The site on this head-tail joining protein from Roseobacteraceae posed a mixed chemical problem: exposed leucines on its strands lay among acidic and basic side chains, so an antibody Fv had to cover nonpolar surface while accommodating charges of both signs. All structures and binding effects described here were predicted by computation, and none was measured.

Target sequence: MTTVFDGMAGVMAKAFGAPVLYTPKSGEPVTVQAVLREGPIEVAGDDGRAVLILSPTLQVPKNVLPDIARGDLVAAVSAPEKVFLVLNSLPNGSPAADAMLICELELVDD

Starting Fv: VH: EVQLVESGGGLMRPGGSLKLSCAASGFTFKRFIMSWVRQTPEKRLEWVAYISLKGEGTYYADTEKGRFTISRDNAKNTLYLQLSSLKIEDTAMYYCVRERYSPEDPDYWGQGTSVTVSS VL: DIKMTQSPSSMYASLGERVTFTCKASQDIGNNFSWFQQRPGKSPKTLIYRATHLLDGVPSRFSGSGSGQDYSLTISSLEYEDMGVYFCLQYYGFIPTFGGGTKLELK

Binder residues are marked VH or VL and numbered sequentially along each chain; unmarked residues belong to the target. Each trial was compared with the parent, the best design up to that point.

## Trial 1

The changes were VH K54→S + VH S102→G + VL N32→L. VH K54 had packed against E106, hydrogen-bonded to E106 and the L107 backbone, and paired with D109; VH S102 had grazed K25, and VL N32 the P66–A69 loop. Predicted binding was much weaker. VL L32 met A69, but VH S54 kept only hydrogen bonds to E106, and VH Y59 left L87 and E104. Reduced packing along these strands may have been responsible.

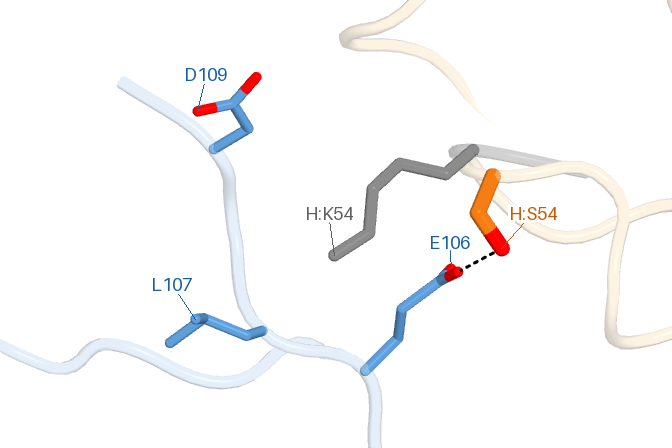
VH K54→S beside target E106, L107 and D109, with the old side chain gray, the new one orange and the target blue. Only one of the repeated predictions is pictured each time, with dashes for its possible hydrogen bonds; the text goes by what most predictions agree on, which may be fewer bonds.

## Trial 2

VH I33→M + VH Y59→R replaced an isoleucine lying against R70, L85 and L87 and a tyrosine covering L87 and E104. Bearing these substitutions, the binder was predicted to bind far less strongly. No reliable complex emerged, so any explanation is tentative, but both changes disturbed the cover over L87.

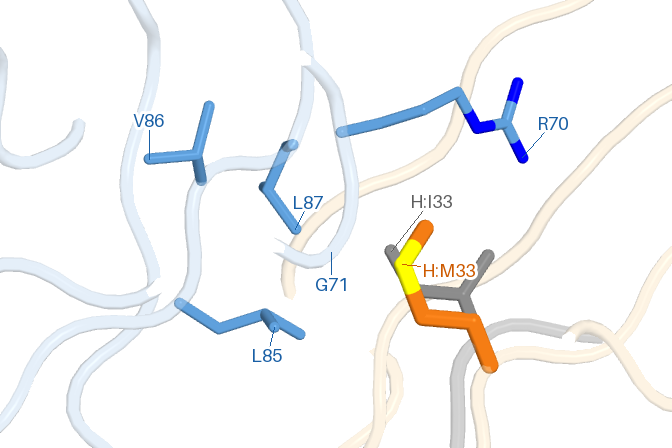
VH I33→M with target R70, G71 and L85–L87.

## Trial 3

In VH E56→S + VL P96→D, the glutamate had sat near the like-charged E106 and the proline had rested against R70. The modelled grip was tighter than the parent's, and both changes were carried forward. VH S56 hydrogen-bonded to E106, and VL D96 formed a salt bridge with R70. Relieved repulsion and the new ion pair were both plausible contributors.

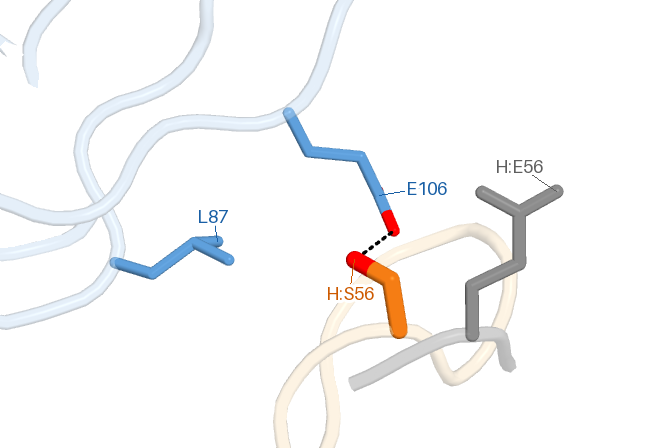
VH E56→S with target L87 and E106.

## Trial 4

VL H53→F + VL F94→S altered a histidine with no steady contact and a phenylalanine that touched A69, R70 and V86–S89, with a backbone hydrogen bond to R70. The variant showed a predicted gain in affinity and became the parent. VL F53 brushed S26, VL S94 retained only N88, and VL Y91 regained contact with A69. These contacts did not readily explain the gain.

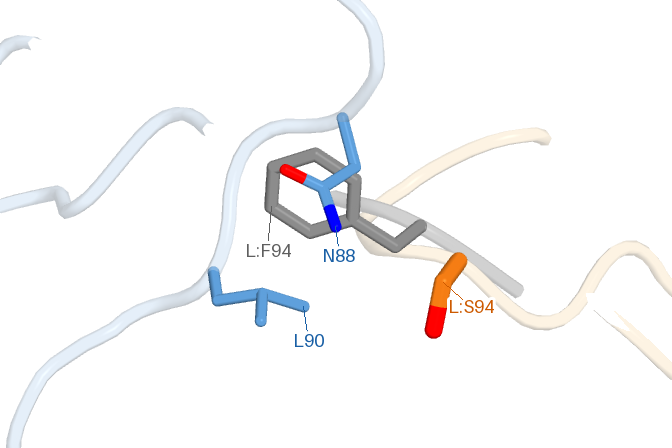
VL F94→S with target N88 and L90, the old binder superimposed on the new pose.

## Trial 5

The changes were VH S56→Y + VH R100→I + VL S94→L. VH S56 had hydrogen-bonded to E106, VH R100 had lain near the like-charged K25, and VL S94 had touched N88. The variant was expected to bind about as tightly as the parent, which was retained. VH Y56 lost the hydrogen bonds, VH I100 removed the repulsion, and VL L94 reached L90 as well. Gains and losses may have cancelled.

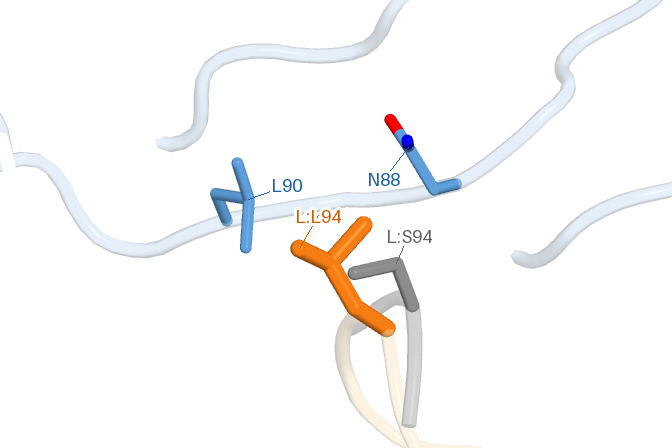
VL S94→L with target N88 and L90.

## Trial 6

VH R31→K + VH S102→G changed residues that had only skimmed the target, the arginine at V108 and D109 and the serine at K25. Computed binding was about the same. VH K31 made no lasting contact and VH G102 still skimmed K25, suggesting that neither side chain contributed much in this parent.

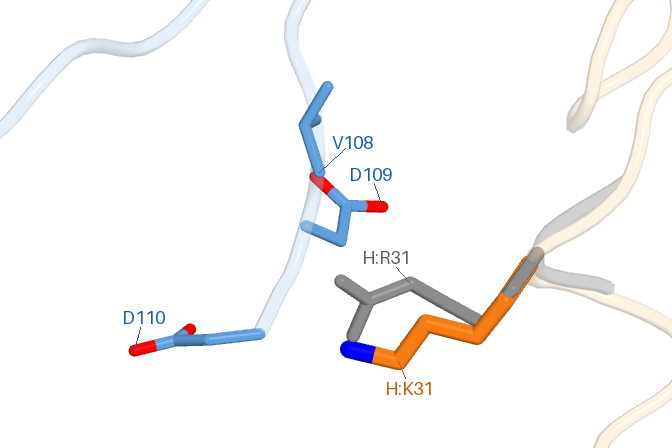
VH R31→K with target V108, D109 and D110.

## Trial 7

In VH G55→R + VH S56→K + VH R100→G, the glycine had grazed E106, the serine had hydrogen-bonded to it, and the arginine had faced K25. This binder was predicted to bind less strongly and was set aside. The VH G100 backbone bonded to K25, but neither VH R55 nor VH K56 engaged the target. Positive charge near E106 apparently brought no benefit without the geometry for pairing.

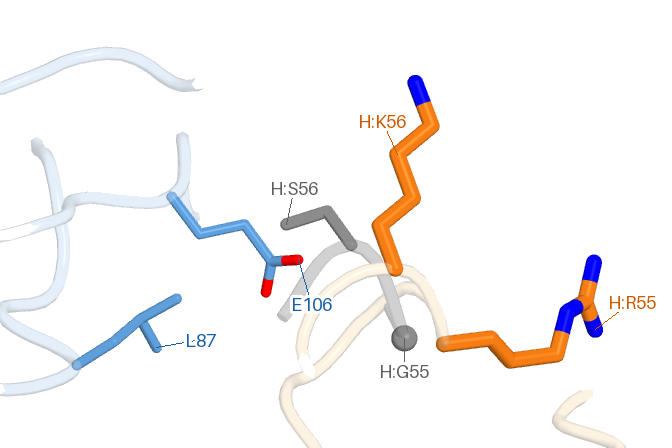
VH S56→K and VH G55→R with target L87 and E106.

## Trial 8

VH G57→N + VL G30→S added side chains where glycines had lightly touched the target, at L87 and E106 and at P66 and D67, respectively. The modelled grip was about as tight as the parent's. VH N57 settled against L87, VL S30 hydrogen-bonded to K62, and VH Y50 bonded to R70. VH S56 lost part of its hold on E106, perhaps offsetting these additions.

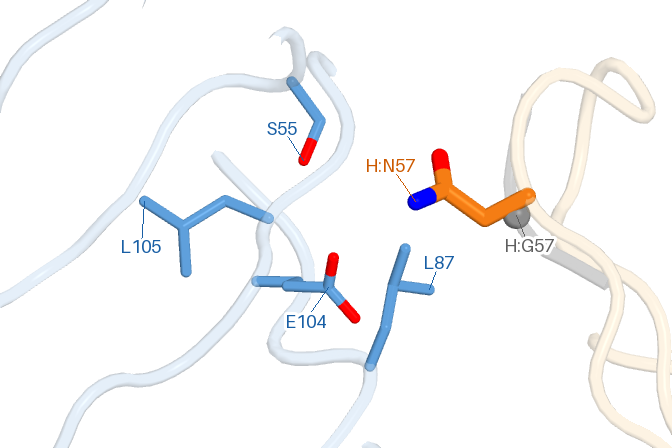
VH G57→N with target S55, L87, E104 and L105.

## Trial 9

VH S102→G + VL G30→S combined changes at marginal contacts with K25 and with P66 and D67. Predicted affinity was on a par with the parent's. Both positions stayed peripheral, and VL S30 only approached K62, which suggested that its earlier hydrogen bond was not a firm feature.

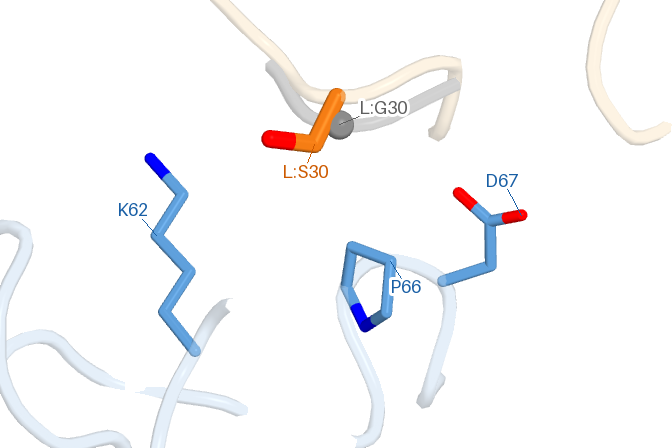
VL G30→S with target K62, P66 and D67.

## Trial 10

In VH Y59→F + VL G93→L, the tyrosine had covered L87 and hydrogen-bonded to E104, while the glycine had made a backbone-to-backbone hydrogen bond with S89. The variant was expected to bind about as tightly as the parent. VH F59 lay against L87 and N88, VL L93 against S89 and P91, and VL S94 now bonded to the S89 backbone. New contacts probably compensated for the lost bonds.

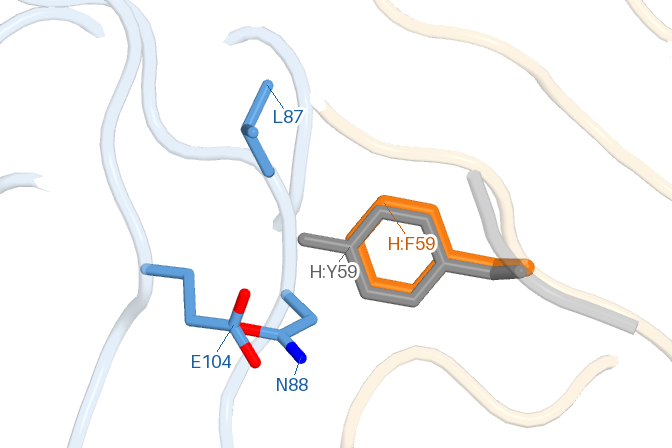
VH Y59→F with target L87, N88 and E104.

## Trial 11

VH S52→M + VL G93→N replaced a serine that touched L87 and hydrogen-bonded to E106, along with the glycine bonded to S89. Predicted binding was much weaker, and the complex could not be modelled with confidence. Since VL 93 had accepted leucine, crowding by methionine at VH 52 was the likelier cause, although it was not tested alone.

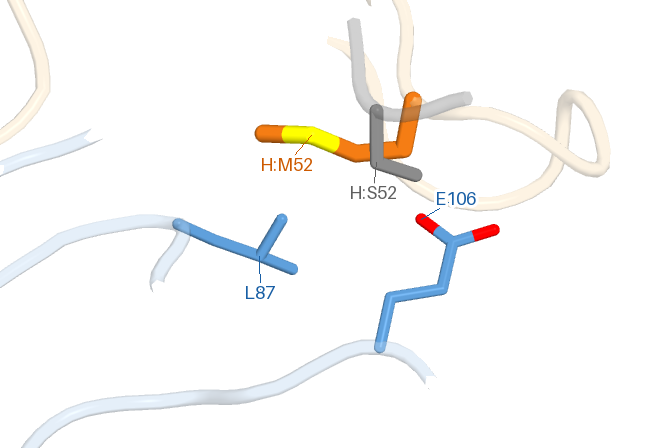
VH S52→M with target L87 and E106.

## Trial 12

The changes were VH Y50→I + VH S56→E. The tyrosine had lain against R70 and hydrogen-bonded to the L87 backbone; the serine had bonded to E106. The resulting binder was predicted to bind far less strongly. VH I50 kept the R70 contact without the hydrogen bond, VH E56 restored a like charge beside E106, and VL G93 lost its bond to S89. Both repulsion and lost backbone anchoring probably counted.

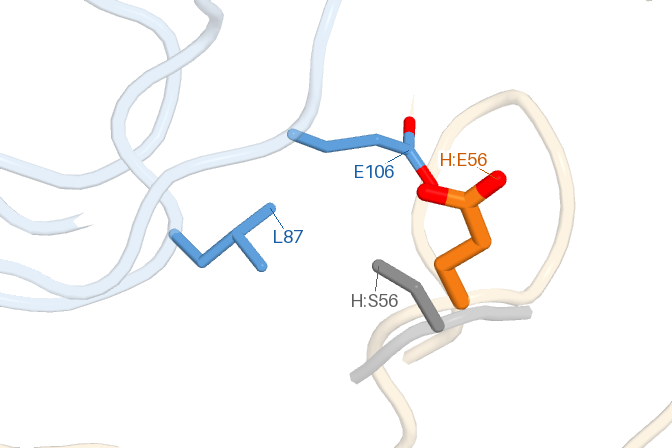
VH S56→E with target L87 and E106.

## Trial 13

VH G57→N + VH R100→Q + VH Y101→V changed a glycine grazing L87 and E106, an arginine near K25, and a tyrosine brushing K25 and L73. The modelled grip was tighter, and all three were carried forward. VH N57 met L87, while VH Q100 and VH V101 touched K25 only lightly. VH R31 gained a salt bridge with D110, and VH Y50 a hydrogen bond to R70. Charge relief and added packing may have acted together, as neither had brought a gain in earlier combinations.

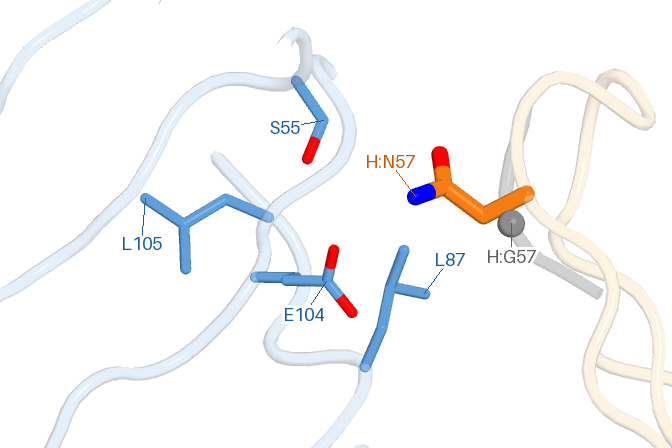
VH G57→N with target S55, L87, E104 and L105.

## Trial 14

In VH K54→N + VL N31→H, the lysine had engaged E106, L107 and D109, and the asparagine had rested against D67. Predicted affinity matched the parent's roughly. VH N54 gave up L107 and the D109 salt bridge but still packed against and bonded to E106, while VL H31 added hydrogen bonds to D67. The salt bridge therefore seemed replaceable.

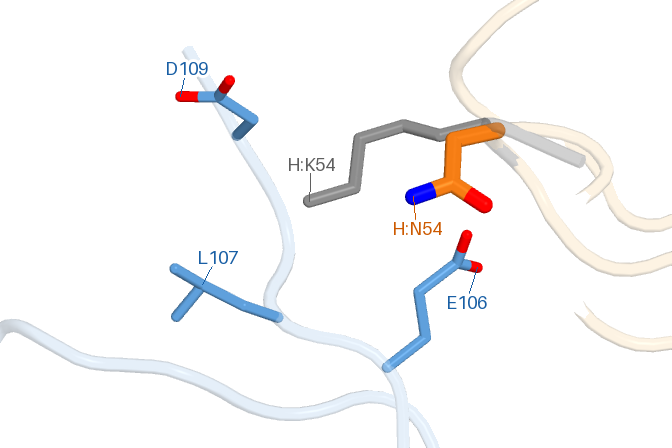
VH K54→N with target E106, L107 and D109.

## Trial 15

VH I33→E + VL Y49→E replaced the isoleucine against R70 and L85 and a framework tyrosine that touched and hydrogen-bonded to S26. The variant was expected to bind more weakly and was dropped. VH E33 kept only L85, VL E49 merely grazed K25 and S26, and VH Y50 lost its hydrogen bonds. Neither carboxylate paired with the nearby base, so each probably sacrificed packing for little return.

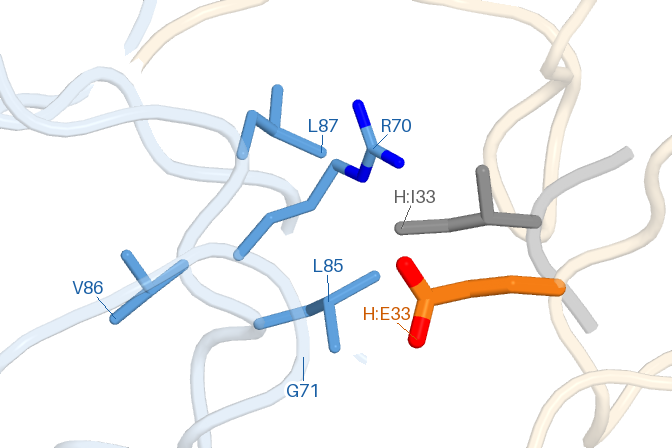
VH I33→E with target R70, G71 and L85–L87.

## Trial 16

VH K54→Y + VL N31→Y again altered the lysine spanning E106, L107 and D109 and the asparagine against D67. Computed binding was essentially unchanged. VH Y54 lay along E106 and D109, bonding to the D109 backbone, and VL Y31 contacted and bonded to D67. Like asparagine and unlike serine, tyrosine preserved packing with E106, which may have mattered more than charge.

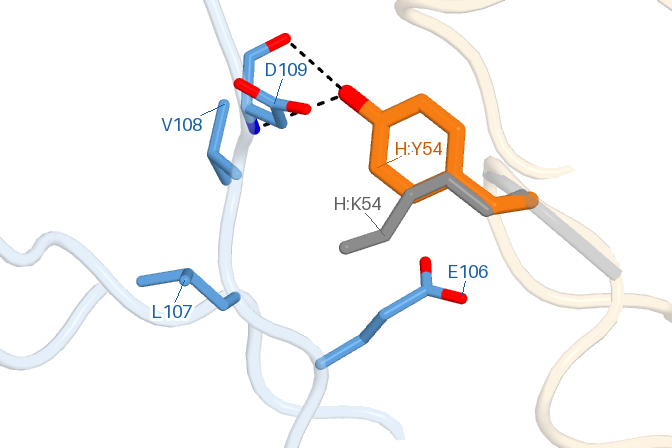
VH K54→Y with target E106–D109.

## Trial 17

In VL G30→S + VL Y91→D, the glycine had skimmed P66 and D67 and the tyrosine had covered A69. The binder was predicted to bind with about the same strength, and the parent stood. VL D91 formed a salt bridge with R70, and VL S30 remained peripheral. With R70 already paired to VH E99 and VL D96, another acid may only have balanced the lost packing.

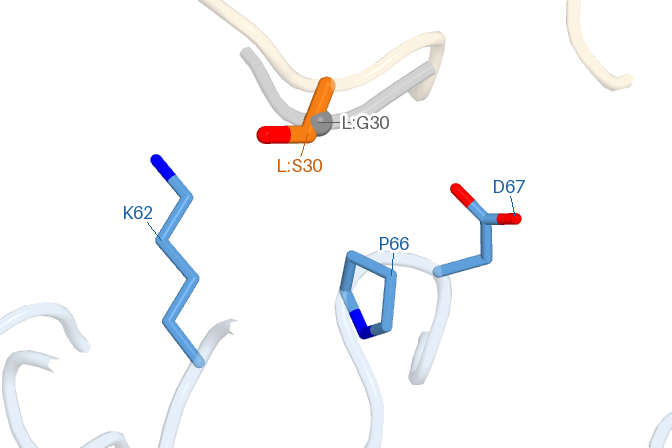
VL G30→S with target K62, P66 and D67.

## The final design and its site

The best design came from trial 13 and carried VH E56→S + VH G57→N + VH R100→Q + VH Y101→V + VL H53→F + VL F94→S + VL P96→D. Its interface was modelled with confidence, and its predicted binding was far stronger than that of the starting Fv.

Final Fv: VH: EVQLVESGGGLMRPGGSLKLSCAASGFTFKRFIMSWVRQTPEKRLEWVAYISLKGSNTYYADTEKGRFTISRDNAKNTLYLQLSSLKIEDTAMYYCVREQVSPEDPDYWGQGTSVTVSS VL: DIKMTQSPSSMYASLGERVTFTCKASQDIGNNFSWFQQRPGKSPKTLIYRATFLLDGVPSRFSGSGSGQDYSLTISSLEYEDMGVYFCLQYYGSIDTFGGGTKLELK

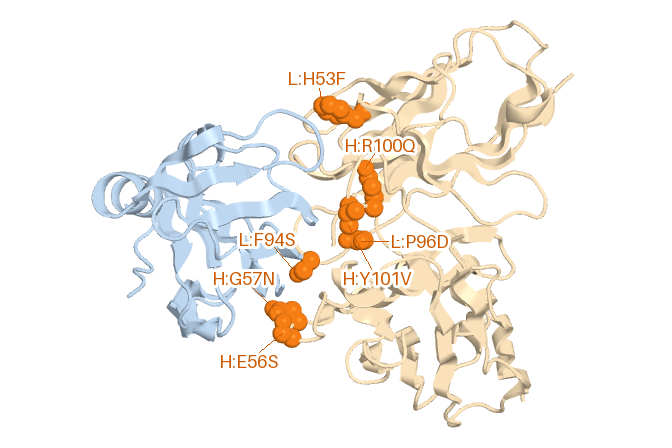
The final complex, with the target pale blue, the binder pale orange and side chains differing from the start as orange spheres.

The predictions favored an interface built around R70, L85, L87 and E106, although no change was tested alone. R70 was best served by acids at VH 99 and VL 96, with VH I33 and VH Y50 alongside and the tyrosine hydroxyl reaching the L87 backbone. The leucines suited the cover of VH I33, VH L53, VH N57 and an aromatic ring at VH 59. E106 suited small hydrogen-bond donors at VH 52 and VH 56, with a side chain at VH 54 large enough to pack against it. At the rim, the favored design had a neutral VH 100 near K25, aromatic VL 49 and VL 53 against S26, and serine at VL 94, where leucine was also tolerated.

The predictions argued against an acid at VH 56, bases at VH 55 and VH 56 that found no partner, bulk at VH 52, and replacing VH I33 or VH Y50. They also disfavored trading the packed tyrosines at VH 59 and VL 49 for charged side chains.